Researcher: The site on this VOC domain-containing protein mixes helices, strands and loops, with hydrophobic side chains lying among charged ones. A nanobody has to cover the greasy patches without leaving the polar groups short of partners.

The target sequence is: MIDHLDHLVLTSTDAGATIDFYTRVLGMQLETFGENRVAFRFGNQKINLHVRGEEFEPKAHLPVPGALDLCFIASIPLDAVIERLGAAGWPIVQGPVARTGATQKIRSVYVRDPDLNLIEISELAAP

The starting nanobody, numbered sequentially rather than by an antibody scheme, is: EVQLVESGGGLVQAGGSLRLFCAASGFTVSDYSMAWLRQAPGKRREWVATILNGGLTYYADSVKDRFTISRDNAKNTVSLQMNSLKPEDTAIYFCARYDVPEDDDPSGLADYWGQGTQVTVSS

This is the structural model for those sequences.
């Protein structure tokens, strides 16, 4: 009955820095809608942005900034991801390392977003 | 076609003020979220301020209450009023557009930047 994840919600203490990270650094498409609501689009999915203390209802029971541990599959080779992160001046905190993804093995690097959420960025490895 | 040109930089004493301007061509600034970034010598480029297409603004903690981002839709410009300048504000300042149309960049990786304008704050 469930086919895929459609979207998730990120709760942040610093919306401006978060917008800069997910758009300029990660290359997601910034979407604004409604009354200054913000989302980041990538592939067929999105991340909706909430500001801590101003979350839209219904919301997570504990929408704690920094609680996310996310893995994204890159649309470009991992070496190009590393080069883009370097050009943006965004530190890699671990990797490249081999990991097991949902469908196959992956190669990953890790960064922290502005709320210190853990962000894994991966390329698919040959099976 | 998309161009961003920054101006208004210069040398100013600490405590002084400058106003930076970003002239945009090839698009309408009010349709996009716009930002100012800066890069000090030997440092990474850092985010300074953002104005969303709906007009809401955000500021880095280091510049909050001293800098004001605004736009003039009639002139198709974005500006940054910088007050109470400190030597730590010395940097090249860049105007940027966040949203990238899929027609111009189907992968979503392109950034649009101006050439930058130098701000130097002497003590």
């Amino acid at each position: 009955m469930i086919d895929h994840l459609d979207h998730l919600v990120l709760t942040s203490t610093d919306a401006g820095a978060t917008i800069d990270f997910y758009t300029r650094v990660l290359g997601m498409q910034l979407e604004t809608f409604g009354e200054n609501r913000v989302a980041f689009r990538f592939g067929n999915q999105k991340i909706n942005l909430h500001v801590r203390g101003e979350e839209f209802e219904p919301k997570a029971h504990l929408p704690v900034p920094g609680a996310l541990d996310l893995c994204f599959i890159a649309s470009i080779p991992l070496d190009a991801v590393i080069e883009r992160l370097g050009a943006a001046g965004w530190p890699i905190v671990q990797g490249p390392v081999a990991r097991t993804g949902a469908t196959q093995k992956i190669r990953s690097v890790y960064v922290r977003d502005p709320d210190l959420n853990l962000i894994e960025i991966s390329e698919l490895a040959a099976p | 076609e998309v161009q961003l040109v920054e101006s208004g930089g210069g040398l100013v004493q600490a405590g002084g003020s400058l106003r930076l301007f970003c002239a945009a061509s090839g698009f309408t600034v009010s349709d996009y979220s716009m930002a100012w970034l800066r890069q000090a010598p030997g440092k990474r480029r850092e985010w300074v301020a953002t104005i969303l297409n709906g007009g809401l603004t955000y500021y880095a903690d280091s510049v909050k209450d001293r800098f004001t981002i605004s736009r003039d839709n009639a002139k198709n410009t974005v500006s940054l009023q910088m007050n109470s300048l400190k030597p730590e504000d010395t940097a090249i300042y860049f105007c940027a557009r966040y949203d990238v149309p899929e027609d111009d960049d189907p992968s979503g990786l392109a950034d649009y930047w101006g050439q930058g304008t130098q701000v130097t704050v002497s003590s």

Modeller: All the structures and outcomes here are computed predictions, so real binding may differ. At the start, the binder's framework meets the target around Asp20, Arg24 and Gly89. CDR2 reaches target residues including Ile19, Thr32 and Asn36, while CDR3 spans from the target's Leu30 to its Arg84.

Researcher: In what direction, if any, would Y58L in the binder move binding?

Modeller: Downward, in the prediction. Tyr58, in CDR2, rests against the target's helical Ala15, Gly16 and Ile19. With leucine there, the binder cannot be placed reliably. A flat ring probably covers those small helix residues better than a branched side chain does. The start remains the running best.

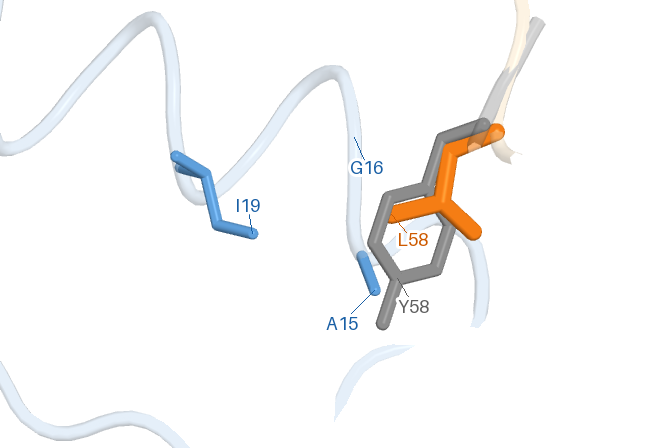
Y58L is shown with the old side chain in gray, the new one in orange, and target Ala15, Gly16 and Ile19 in blue. These views use one predicted model apiece and draw its polar contacts as dashes; the discussion ignores those that don't recur across predictions.

Researcher: Does V100T make this a better binder?

Modeller: Yes, a far better one by prediction. Val100, in CDR3, only grazes target Gln29, whereas Thr100 hydrogen-bonds to it through the binder's backbone. Binder Asp99 also gains a backbone-to-backbone hydrogen bond with target Leu30, and binder Pro101 settles against target Glu31 and Arg41. Threonine replaces a methyl with a hydroxyl at nearly the same size, which may help the loop lie along the target strand. This mutant becomes the running best, and Thr100 carries forward.

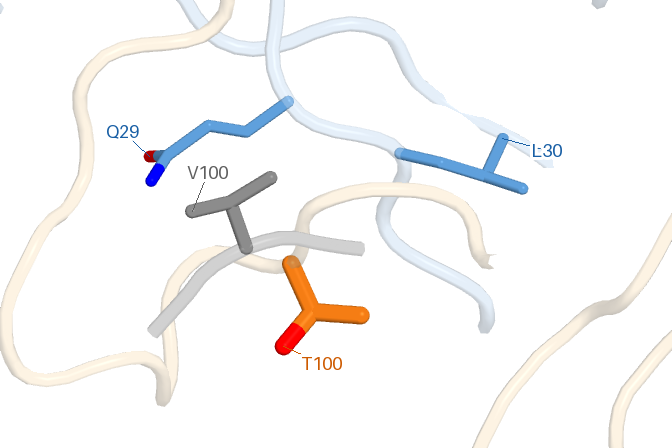
V100T is shown beside target Gln29 and Leu30, with the old binder laid onto the new pose.

Researcher: A quick check on P101V/P106N: gain, loss, or wash?

Modeller: A large predicted loss. In CDR3, Pro101 sits against target Gln29, Glu31 and Arg41, but valine only brushes Gln29, Leu30 and Arg41. Binder residue 106 skims target Gln29 either way. Elsewhere, binder Asn53 and Trp113 lose their packing against target Thr32 and Arg24, respectively. Removing two prolines may loosen the loop, though their effects cannot be separated.

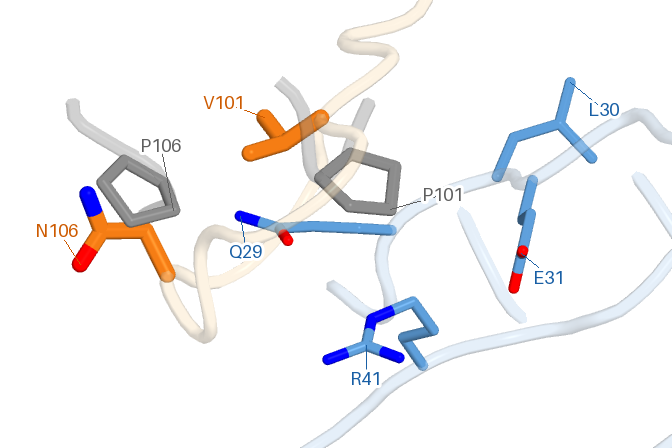
P101V/P106N is shown with target Gln29, Leu30, Glu31 and Arg41.

Researcher: Which way, if at all, would Y98H move binding?

Modeller: Sharply downward, as modelled. In the running best, Tyr98 of CDR3 lies against target Ile19, Thr23 and Leu30, bridging helix and strand. The histidine mutant has no dependable pose. Its smaller, more polar ring probably covers this largely hydrophobic patch poorly.

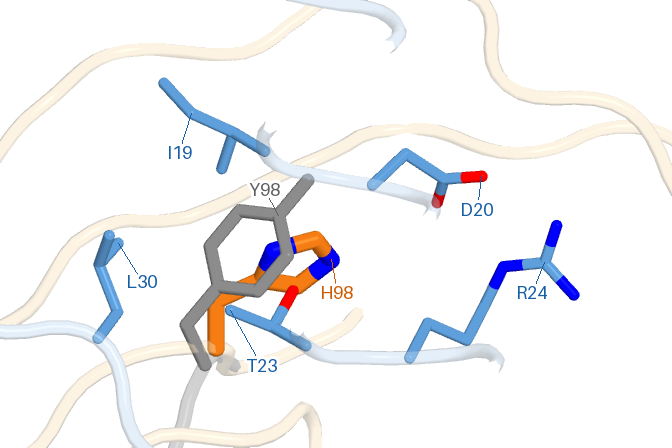
Y98H is laid onto the earlier design's pose beside target Ile19, Asp20, Thr23, Arg24 and Leu30.

Researcher: Is the binder any better with G108Y?

Modeller: No, it is predicted to be worse. Gly108, in CDR3, makes glancing contact with target Thr23, Gly27 and Arg84, and tyrosine merely grazes the latter two. The ring adds bulk without finding a surface to rest on, and it may restrict the loop.

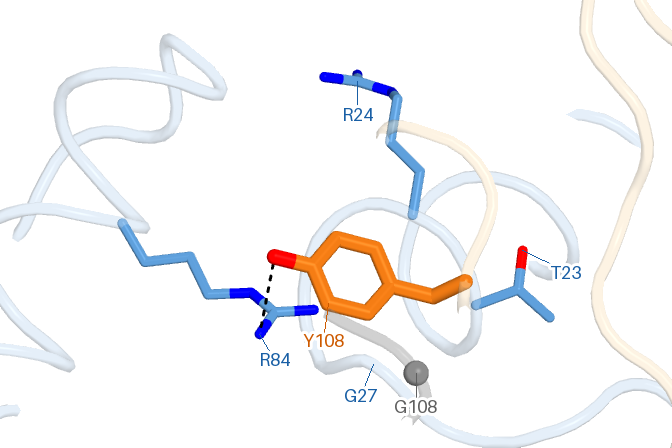
G108Y is shown with target Thr23, Arg24, Gly27 and Arg84.

Researcher: Is L56I/Y98S a gain, a loss, or a wash?

Modeller: A heavy loss in the prediction. Binder Leu56, in CDR2, leans on target Asn36, while binder Tyr98 covers target Ile19, Thr23 and Leu30. With both replaced, no trustworthy arrangement emerges. Losing the ring would fit the Y98H result, but the isoleucine may contribute too.

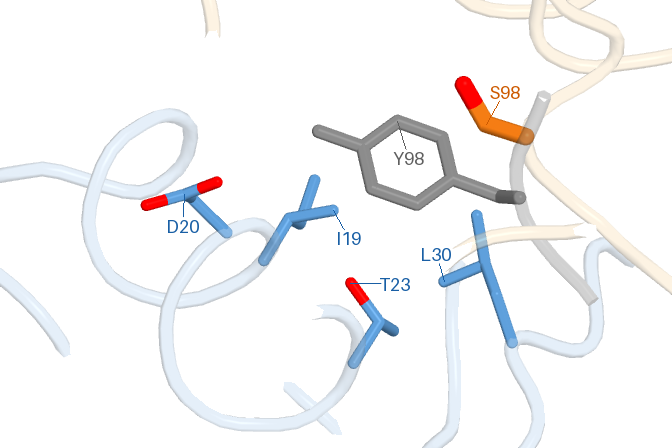
Y98S is shown with target Ile19, Asp20, Thr23 and Leu30.

Researcher: In what direction, if any, would Y58M/G108Y take binding?

Modeller: Far downward, as computed. The binder gives up Tyr58's ring against the target helix and adds bulk at Gly108, near target Arg84, and its placement becomes uncertain. G108Y alone costs less, which suggests that flexible methionine is also a poor substitute for Tyr58.

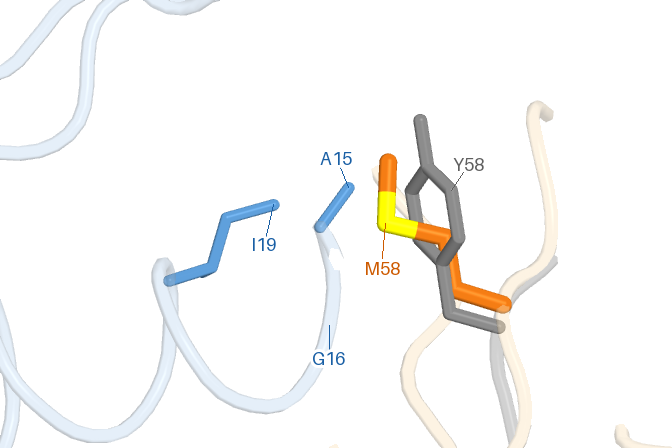
Y58M is shown with target Ala15, Gly16 and Ile19.

Researcher: Does L56D/D99A make a better binder?

Modeller: No, predicted binding is about the same. Binder Asp56 keeps leucine's packing against target Asn36 and adds a hydrogen bond to it. Binder Ala99 retains the backbone bond with target Leu30, which needs no side-chain atoms. Both mutations look tolerated, although opposing effects could cancel. Neither carries forward.

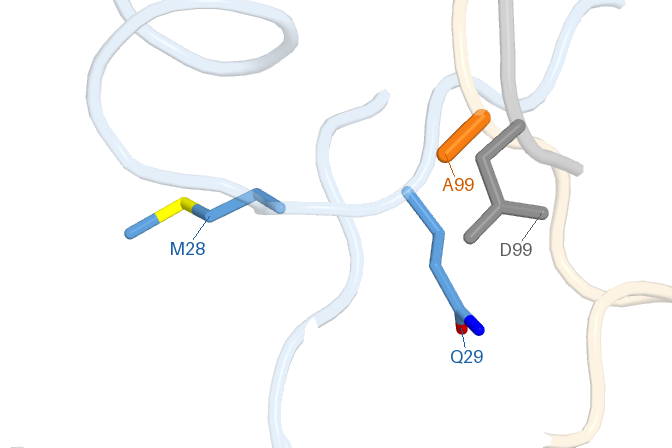
D99A is shown with target Met28 and Gln29.

Researcher: And D99Y: gain, loss, or wash?

Modeller: A predicted loss. Binder Tyr99 preserves aspartate's backbone bond with target Leu30 and adds packing against target Gln29. The contacts do not explain the decline, and they show that touching more of the target need not help.

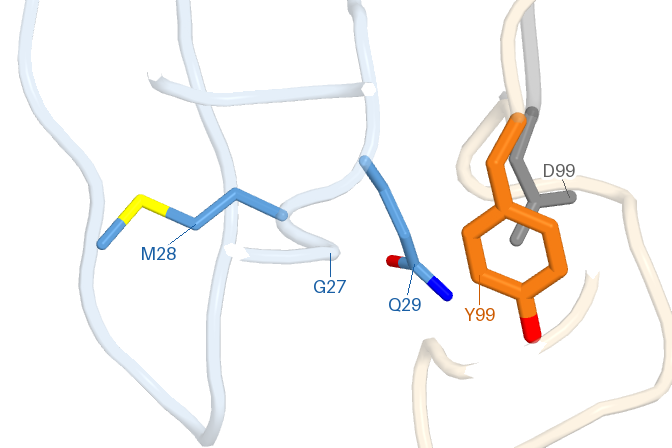
D99Y is shown with target Gly27, Met28 and Gln29.

Researcher: Where, if anywhere, would L56S move binding?

Modeller: Steeply downward, in the model. Serine trades leucine's packing against target Asn36 for hydrogen bonds to it from both side chain and backbone. The binder shifts, and its Trp113 loses contact with target Arg24. Since polar aspartate keeps the packing and is tolerated alongside D99A, serine's problem may be its small size more than its polarity.

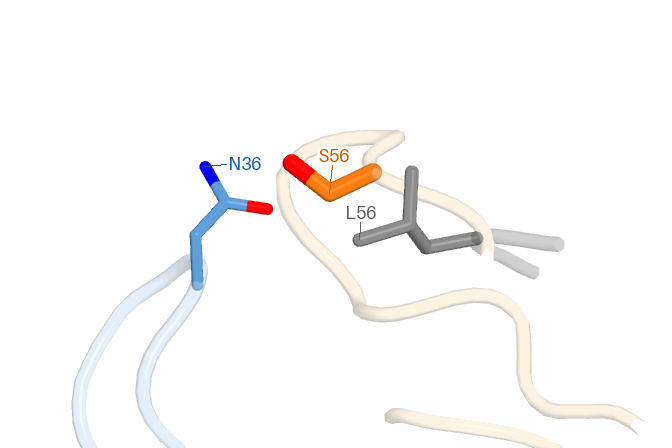
L56S is shown with target Asn36.

Researcher: Does Y58V/P101Q improve the binder?

Modeller: No, it is expected to be much worse. Binder Tyr58 covers the helix around target Gly16, and binder Pro101 fits against target Gln29, Glu31 and Arg41. The mutant has no reliable binding position. Valine lacks the broad ring and glutamine lacks proline's rigidity, so either or both could be responsible.

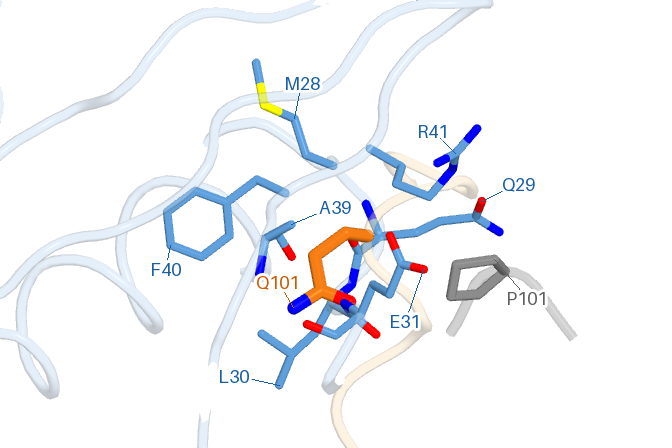
P101Q is laid onto the earlier design's pose near target residues including Gln29, Leu30, Glu31 and Arg41.

Researcher: A quick check on G108A: gain, loss, or wash?

Modeller: A wash, by prediction. Glycine's light contacts disappear, and alanine makes no lasting ones. Binder Asp111 forms a salt bridge with target Arg84, present at the start but missing in the running best, while binder Asn53 loses its packing against target Thr32. These changes may offset each other. The running best keeps Gly108.

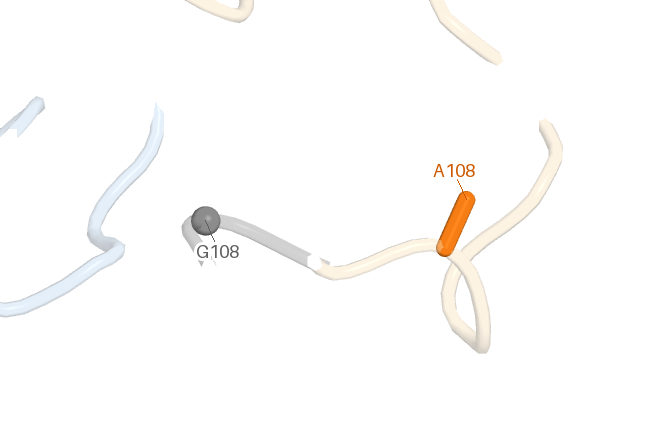
G108A is shown with the old binder laid onto the new pose and no target residue close enough to draw.

Researcher: In what direction, if any, would D99N move binding?

Modeller: In neither, as predicted binding stays about level. Asparagine removes the negative charge, keeps a similar shape and makes the same backbone bond with target Leu30. That charge therefore seems dispensable. The running best still carries only V100T.

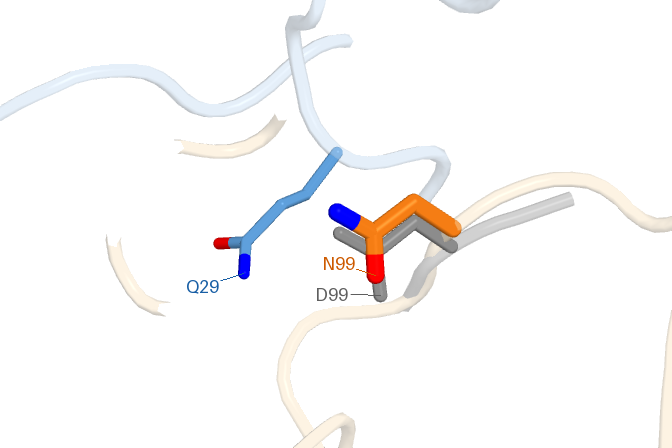
D99N is shown with target Gln29.

Researcher: Does T100V/P101S make this a better binder?

Modeller: No, a far worse one in the prediction. Binder Thr100 and Pro101 engage target Gln29, Glu31 and Arg41 between them, but the mutant sits differently. Its Val100 lies against target Phe33 and Gly34, and its Ser101 forms backbone bonds with target Thr32 and Gly34. Undoing V100T is probably costly in itself, and serine's share is unresolved.

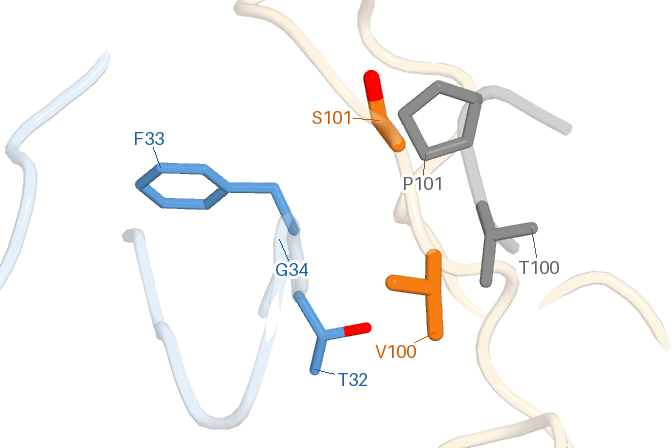
T100V/P101S is shown with target Thr32, Phe33 and Gly34, with the old binder laid onto the new pose.

Researcher: Is S33Y/L56N a gain, a loss, or a wash?

Modeller: A large computed loss. Ser33, in CDR1, lightly touches target Leu30 and Thr32, and binder Leu56 rests on target Asn36. The mutant cannot be positioned with confidence. Tyrosine might crowd the target strand, but neither mutation appears alone, so the cause stays open.

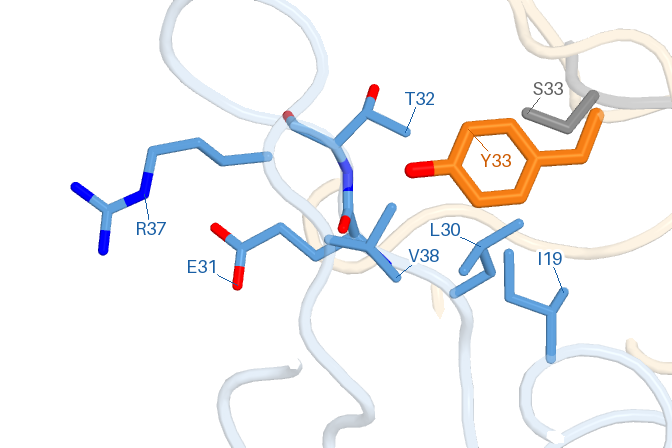
S33Y is laid onto the earlier design's pose near target residues including Leu30, Glu31, Thr32 and Val38.

Researcher: Which way, if at all, would S30K/D99R move binding?

Modeller: Strongly upward, as predicted. Binder residue 30, in CDR1, has no stable target contact as serine or lysine. Binder Arg99 keeps the backbone bond with target Leu30, and binder Asp111 regains its salt bridge with target Arg84. That bridge also returns with G108A for no net gain, so the contacts explain the result only partly. The added positive charge might help, but neither mutation can take sole credit. Both join Thr100 in the running best.

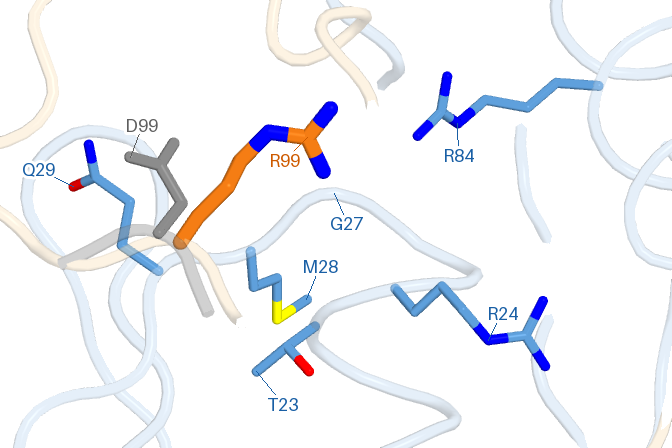
D99R is shown with target Thr23, Arg24, Gly27, Met28, Gln29 and Arg84.

Researcher: Which design is best overall?

Modeller: S30K/D99R/V100T, which is predicted to bind far better than the start and has a confidently modelled interface.

Its sequence is: EVQLVESGGGLVQAGGSLRLFCAASGFTVKDYSMAWLRQAPGKRREWVATILNGGLTYYADSVKDRFTISRDNAKNTVSLQMNSLKPEDTAIYFCARYRTPEDDDPSGLADYWGQGTQVTVSS

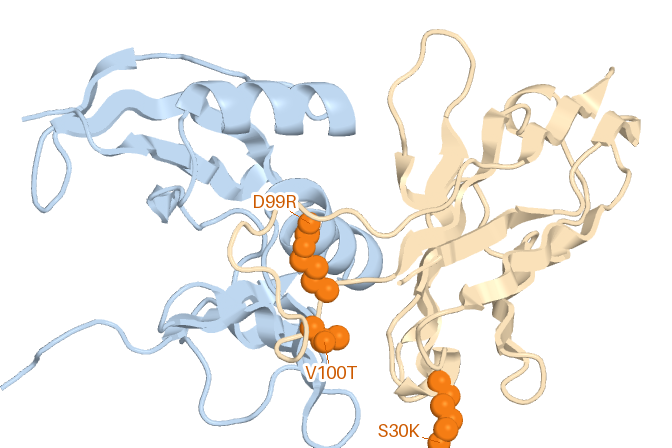
The whole final complex is shown with the target in pale blue, the binder in pale orange, and the side chains changed by S30K/D99R/V100T as orange spheres.

Researcher: What does this target want from a binder?

Modeller: The predictions favor tyrosines at binder positions 58 and 98, one over the helix at target Gly16 and the other between target Ile19 and Leu30. In the best design, Tyr98 also hydrogen-bonds to target Asp20. They favor a CDR3 backbone bonded to target Gln29 and Leu30, with threonine at 100 and proline at 101. Binder position 99 bonds through its backbone and accepts several side chains, faring best as arginine paired with Lys30. Position 56 seems to need enough bulk to lie against target Asn36.

Around these, binder Asn53, Leu109 and Asp111 meet target Thr32, Ile76 and Arg84, and framework Leu37, Arg44, Trp47 and Trp113 add further contact, though no mutant tests them. The predictions argue against replacing either tyrosine, against serine at 56, and against tyrosine at 99 or 108. Every mutant lacking Pro101 also fares much worse, although each carries a second mutation.